The site on this cyanobacterial glycosyl transferase family 3 N-terminal domain-containing protein posed a problem of mixed chemistry. Its largely helical surface set methionine, leucine and phenylalanine among amides and charges, so a nanobody had to bury the greasy side chains without stranding the polar ones. All structures and outcomes here were computed, and none was tested experimentally.

Target: MQAPIHLPGSQTPPLETPTDQLIREILAARRITRADQERFMAILLSKTSLGEKEQTQINLLFDALRNGRLRVVD

Starting nanobody: QVQLQESGGGLVQPGGSLRLSCAASGFTSITYALNWVRQAPGEGREWVSSIIPVIDFTYYADSVKGRFTIARDNVKNTLYLLMDSLKSDDTAVYYCARLQRPPRNPKIVTISWGQGTQVTVSS

In silico complex, binder last:
């Protein structure tokens, strides 16, 4: 199945939420920047509700922070 | 029962200062983040600042960096937002919010919101 083709200036819908994508990228890099945290908080706190997948990803992120599995960088 | 209660809003002149407070009364939950969010008339909610307790880091939106300070008092169980050099663009209802996990269900993450406190910056 092909992804939708859009006119110039359009964005394709993501396969997952922006929050889920950001958390996945942070966990894969094993590093979190201040900019990542600012983006994460800005996106998360603009929502009226959290989906089940988002809740799982948020738990993974904060567990990794608590366990020292992420390096906090500038 | 109400978990979060904001106070300290009011009317100030441009360049003025205010301190917002958010008193938390809590059940046993793991706190992931403590946050300030604001909503100007006719706008969506805008993230302002956060503390992440496990790493003791503070974060600020670009629009408030250098002017606002987030802090907490663990003895009083209170979150603060110290606002300096206020501008008319800072006029909004300010909410505190707590991102948390209940101790018995590791898949559930919730955001608890306060009722908000009005900040108005006008000459």
């Amino acid at each position: 199945m092909q992804a939708p083709i859009h006119l110039p200036g359009s964005q394709t819908p993501p396969l997952e939420t922006p929050t889920d994508q950001l958390i996945r990228e942070i966990l894969a890099a094993r590093r979190i920047t201040r900019a990542d945290q600012e983006r994460f908080m800005a996106i998360l706190l603009s929502k009226t509700s959290l989906g089940e997948k988002e809740q799982t990803q948020i738990n993974l992120l904060f567990d990794a922070l608590r366990n020292g599995r992420l390096r906090v960088v500038d | 029962q109400v978990q979060l209660q904001e106070s300290g809003g009011g009317l100030v002149q441009p360049g003025g200062s205010l301190r917002l407070s958010c008193a938390a009364s809590g059940f046993t939950s793991i706190t992931y983040a403590l946050n300030w969010v604001r909503q100007a008339p006719g706008e969506g909610r805008e993230w302002v600042s956060s503390i992440i307790p496990v790493i003791d880091f503070t974060y600020y939106a670009d629009s408030v960096k250098g002017r606002f300070t987030i802090a907490r008092d663990n003895v009083k169980n209170t979150l603060y937002l110290l606002m300096d050099s206020l501008k008319s663009d800072d006029t909004a209802v300010y909410y505190c919010a707590r991102l948390q996990r209940p101790p018995r269900n590791p898949k559930i993450v919730t955001i608890s919101w306060g009722q908000g406190t009005q900040v108005t910056v006008s000459s």

Numbering runs sequentially along each chain and follows no antibody scheme. Each mutant was built on, and compared with, the best design so far, the incumbent.

## Position 32

The first swap was tyrosine 32 to leucine, in CDR1. The tyrosine lay against target Ile58, Asn59 and Phe62 and hydrogen-bonded to Asn59. With leucine included, predicted binding tracked the incumbent closely, and the swap was left behind. Leu32 kept only Phe62, but binder Arg101 picked up a hydrogen bond to Asn59, perhaps compensating.

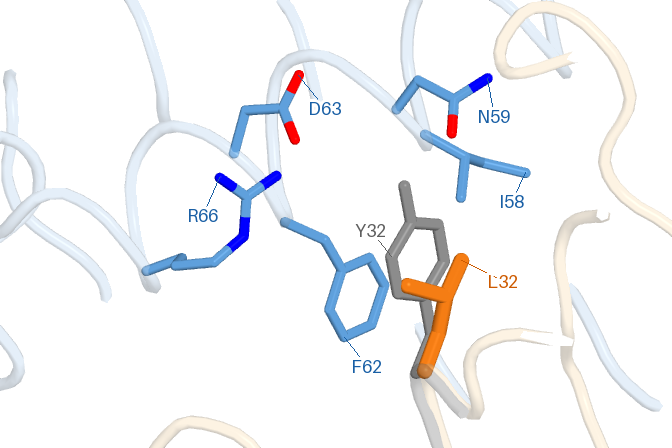
Tyrosine 32 (gray) to leucine (orange), with target Ile58, Asn59 and Phe62 in blue. Here and below, any dashes link polar atoms that lie close in one sampled model; only those that persist from model to model count as bonds in the text.

## Position 50

Serine 50 to leucine enlarged a CDR2 residue resting on target Met41. Next to the incumbent, this mutant was predicted to bind worse. The leucine still reached Met41, but binder Trp47, Phe57 and Tyr59 lost contacts, suggesting that its bulk disturbed the neighbors.

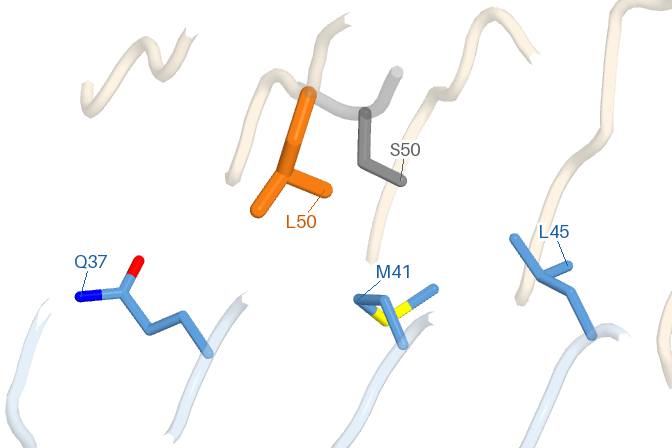
Serine 50 to leucine, beside target Gln37, Met41 and Leu45.

## Positions 32 and 109

Tyrosine 32 to glycine came with valine 109 to alanine, in CDR3. The tyrosine covered target Ile58, Asn59 and Phe62; the valine touched target Leu50, Gln55 and Ile58. The modelled mutant engaged the target far less strongly than the incumbent did. It could not be placed reliably; lost nonpolar surface was a plausible cause, though neither swap was isolated.

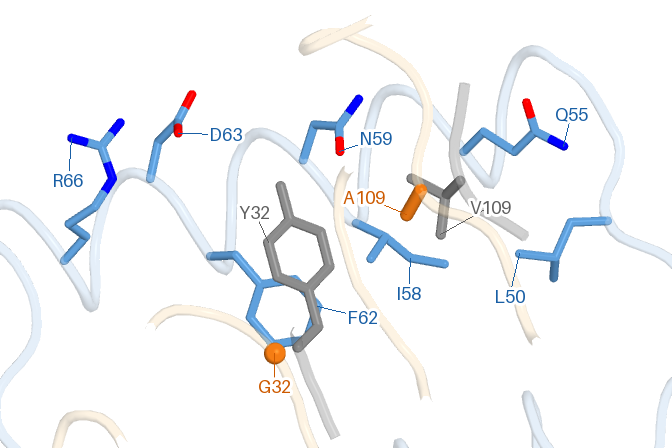
Tyrosine 32 to glycine and valine 109 to alanine, near target Leu50, Ile58 and Phe62.

## Position 52

Isoleucine 52 to tryptophan altered a CDR2 contact with target Met41 and Phe62. With the incumbent as baseline, the swap raised predicted affinity and was carried forward. The indole kept those partners and added target Ile32, Gln37, Phe40 and Leu65, apparently filling a hydrophobic hollow that isoleucine had left partly empty.

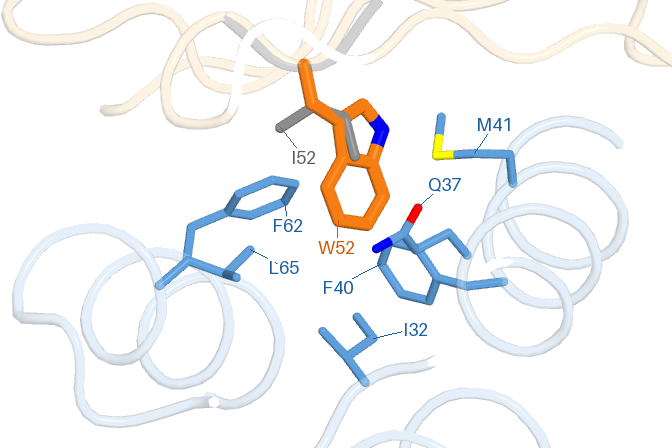
Isoleucine 52 to tryptophan, among target Ile32, Phe40, Met41, Phe62 and Leu65.

## Position 111

Isoleucine 111 to leucine moved a branch in a CDR3 side chain touching target Leu50. Predicted binding was essentially unaffected, and the incumbent stayed. Leu111 reached target Leu45 as well, while binder Leu99 lost target Phe62, possibly an even trade.

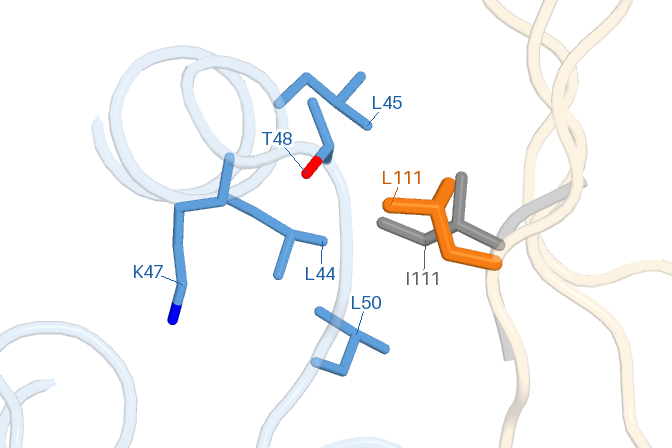
Isoleucine 111 to leucine, near target Leu44, Leu45 and Leu50.

## Positions 101 and 108

Arginine 101 to histidine accompanied isoleucine 108 to valine, both in CDR3. The arginine formed a salt bridge with target Asp63 but sat near target Arg66; the isoleucine grazed target Gln55 and Asn59. Following these swaps, computed binding was about unchanged, and neither was kept. Both new residues only skimmed the target. Relief from charge repulsion may have offset the lost bridge.

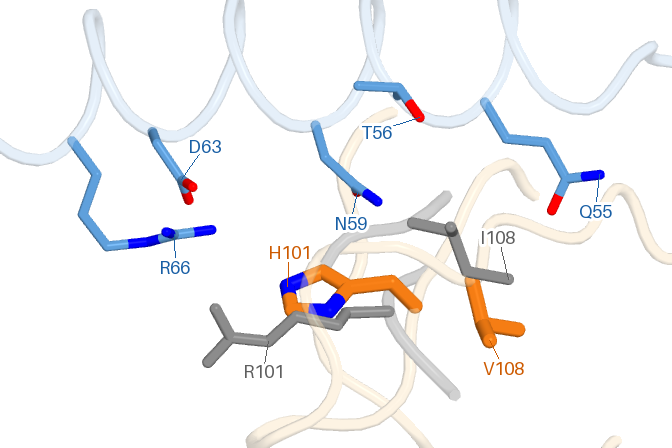
Arginine 101 to histidine and isoleucine 108 to valine, with target Gln55, Asp63 and Arg66.

## Position 57

Phenylalanine 57 to lysine put a charge where a CDR2 ring leaned on target Val72. With lysine included, the binder was expected to outbind the incumbent, and it took over. Lys57 retained Val72 and formed a salt bridge with target Asp74. Its methylenes probably stood in for the ring while its amine satisfied the acid.

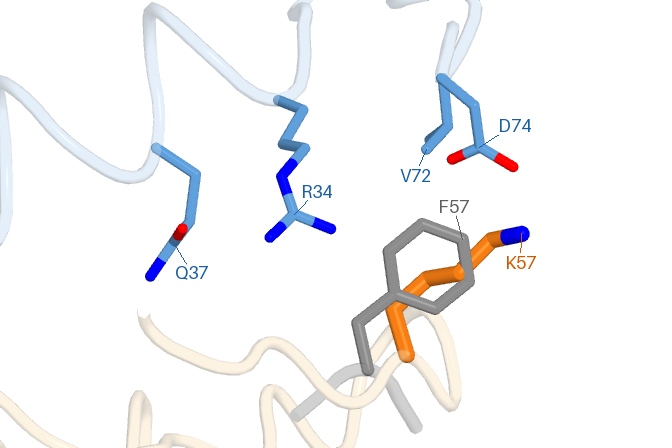
Phenylalanine 57 to lysine, beside target Arg34, Val72 and Asp74.

## Position 111 again

Isoleucine 111 to leucine recurred on the Lys57 background, where the isoleucine touched target Leu44. Next to the incumbent, the mutant was predicted to bind about equally well and was not retained. Leu111 only brushed target Leu44 and Leu45, so the exact branching seemed unimportant.

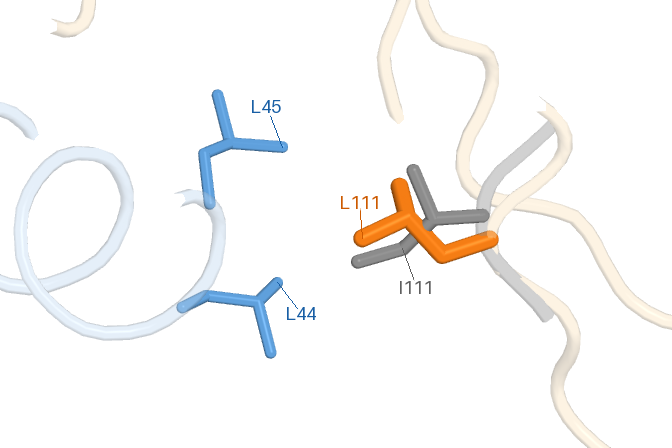
Isoleucine 111 to leucine, with target Leu44 and Leu45.

## Position 30

Isoleucine 30 to asparagine changed a CDR1 residue with no lasting target partner. The modelled mutant engaged the target less strongly than the incumbent did. Asn30 grazed target Arg66, and binder Tyr32 lost its packing against target Ile58 and Asn59. The isoleucine may have supported the loop's shape.

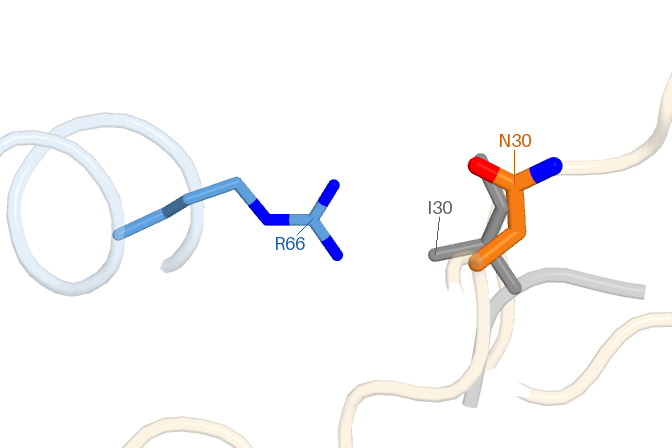
Isoleucine 30 to asparagine, near target Arg66.

## Positions 50 and 108

Serine 50 to phenylalanine was paired with isoleucine 108 to tyrosine. The serine lightly touched target Gln37 and Met41, the isoleucine target Gln55 and Asn59. Against the incumbent, the pair lowered predicted affinity. Phe50 pressed on Gln37 and Met41, and Tyr108 made a backbone hydrogen bond to Gln55, but binder Trp47 lost target Gln37, Met41 and Leu45. Crowding would fit the earlier leucine at 50, although the tyrosine could have contributed.

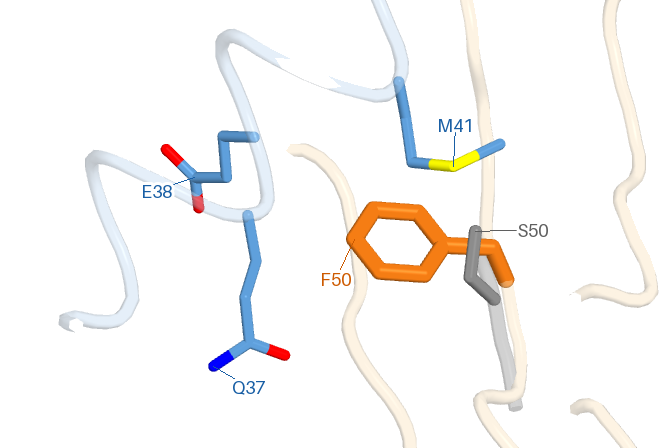
Serine 50 to phenylalanine, beside target Gln37, Glu38 and Met41.

## Positions 52 and 109

Tryptophan 52 to serine came with valine 109 to histidine. The indole sat among target Phe40, Met41 and Phe62, and the valine against target Leu50, Gln55 and Ile58. Predicted binding suffered severely. No trustworthy arrangement emerged; making both hydrophobic anchors polar probably explained this, but their shares could not be separated.

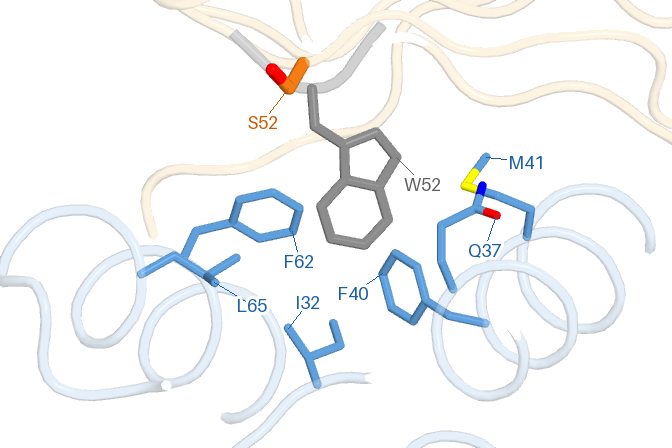
Tryptophan 52 to serine, laid onto the earlier design's pose, among target Phe40, Met41 and Phe62.

## Positions 32 and 54

Tyrosine 32 to phenylalanine joined valine 54 to isoleucine, in CDR2. The tyrosine contacted target Ile58, Asn59 and Phe62, the valine target Leu65 and Arg66. Following the swaps, the complex showed much the same computed binding, so the incumbent remained. Both new residues touched Phe62, and Ile54 kept Arg66. Binder Arg101 again bonded to Asn59, perhaps replacing the missing hydroxyl.

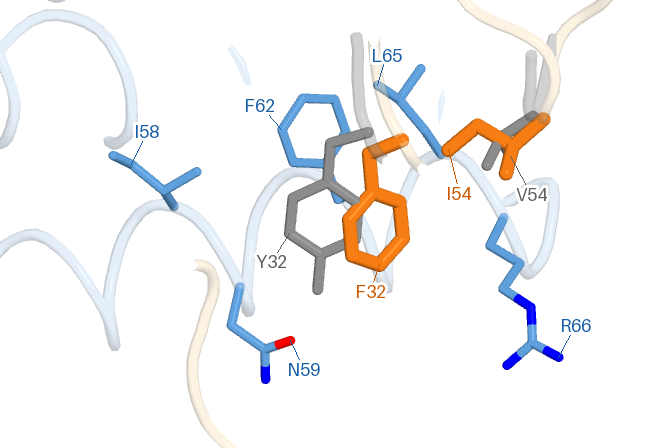
Tyrosine 32 to phenylalanine and valine 54 to isoleucine, with target Asn59, Phe62 and Arg66.

## Position 109

Valine 109 to threonine exchanged a methyl for a hydroxyl against target Leu50, Gln55 and Ile58. With threonine included, the binder was expected to underperform the incumbent. Thr109 kept those neighbors and hydrogen-bonded to target Asn59 and the Gln55 backbone. Those bonds probably failed to repay the cost of stripping water from the hydroxyl.

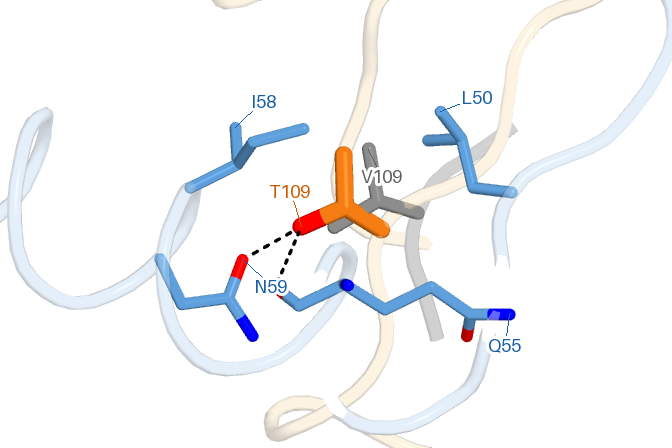
Valine 109 to threonine, among target Leu50, Gln55, Ile58 and Asn59.

## Position 107

Lysine 107 to glycine trimmed a CDR3 residue in glancing contact with target Gln55 and Asn59. Next to the incumbent, the mutant was predicted to bind worse. Gly107 made a backbone hydrogen bond to Asn59, but binder Tyr32 and Lys57 lost packing. Glycine may have loosened the loop, though the contacts did not settle this.

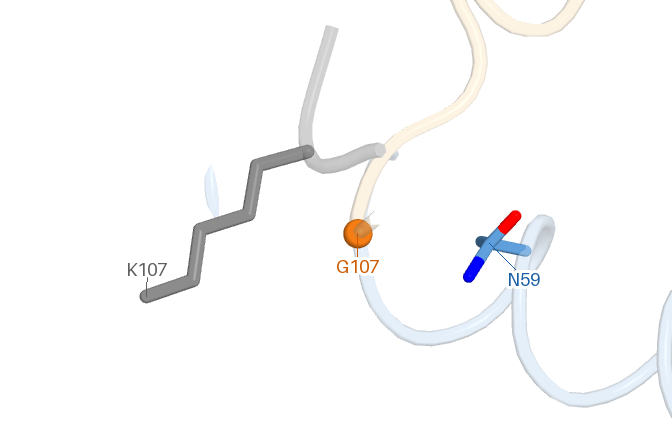
Lysine 107 to glycine, near target Asn59.

## Positions 59 and 108

Tyrosine 59 to asparagine, in CDR2, arrived with isoleucine 108 to valine. The tyrosine rested on target Arg34 and Gln37; the isoleucine brushed target Gln55 and Asn59. The modelled mutant engaged the target more strongly than the incumbent did, and both swaps were kept. Binder Asn59 hydrogen-bonded to target Gln37 and touched Glu38, Val108 settled against target Gln55, and binder Lys65 gained a salt bridge to Glu38. A compact amide may have suited this polar patch, but neither swap was tested alone.

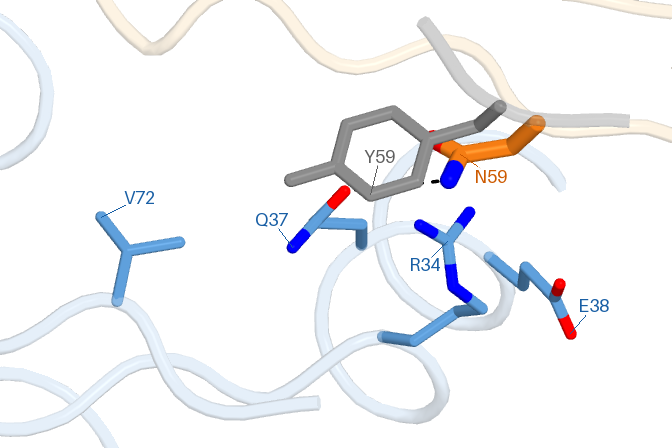
Tyrosine 59 to asparagine, beside target Arg34, Gln37 and Glu38.

## Position 107 again

Lysine 107 to glutamine altered a residue whose backbone now hydrogen-bonded to target Asn59. Predicted binding was essentially unaffected, and lysine stayed. Gln107 preserved that bond. Together with the glycine result, this suggested that having a side chain mattered more than its charge.

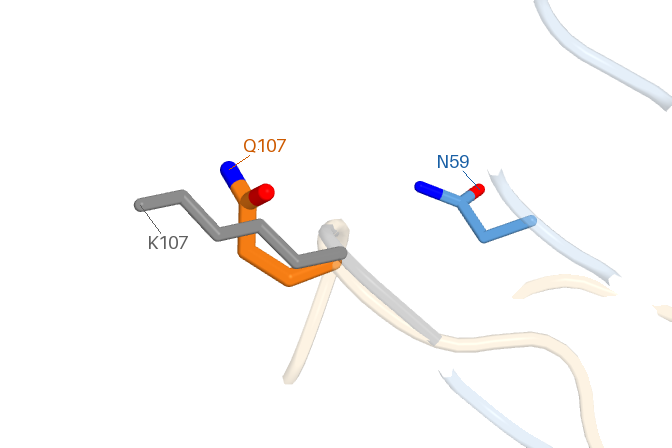
Lysine 107 to glutamine, near target Asn59.

## What the predictions favored

The best design carried isoleucine 52 to tryptophan, phenylalanine 57 to lysine, tyrosine 59 to asparagine and isoleucine 108 to valine. It was predicted to bind far better than the start, with a confidently modelled interface.

Final nanobody: QVQLQESGGGLVQPGGSLRLSCAASGFTSITYALNWVRQAPGEGREWVSSIWPVIDKTNYADSVKGRFTIARDNVKNTLYLLMDSLKSDDTAVYYCARLQRPPRNPKVVTISWGQGTQVTVSS

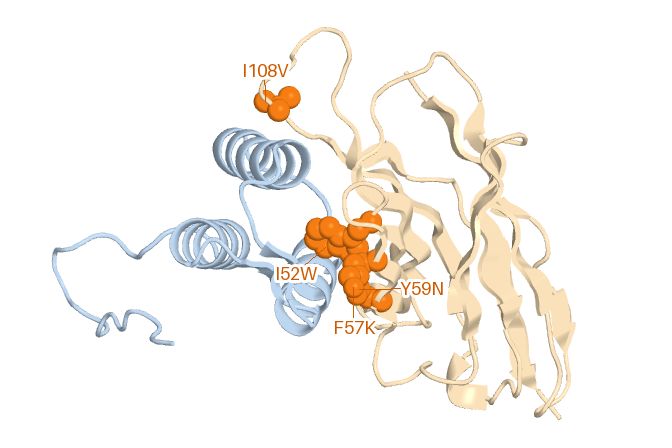
The final complex, with the target pale blue, the binder pale orange and side chains that differ from the start as orange spheres.

The predictions favored a binder with a large aromatic at 52, among target Phe40, Met41 and Phe62, and nonpolar valine at 109, against target Ile58. Binder Trp47, Leu99, Ile111 and Trp113 covered the hydrophobic stretch from target Phe40 to Leu45. Around that core, the models preferred lysine at 57, facing target Asp74, and asparagine at 59 together with valine at 108.

They tolerated leucine or phenylalanine at binder position 32, leucine at 111 and glutamine at 107. They disfavored bulk at 50, polarity at 109, asparagine at 30, glycine at 107, and removing hydrophobic anchors in pairs.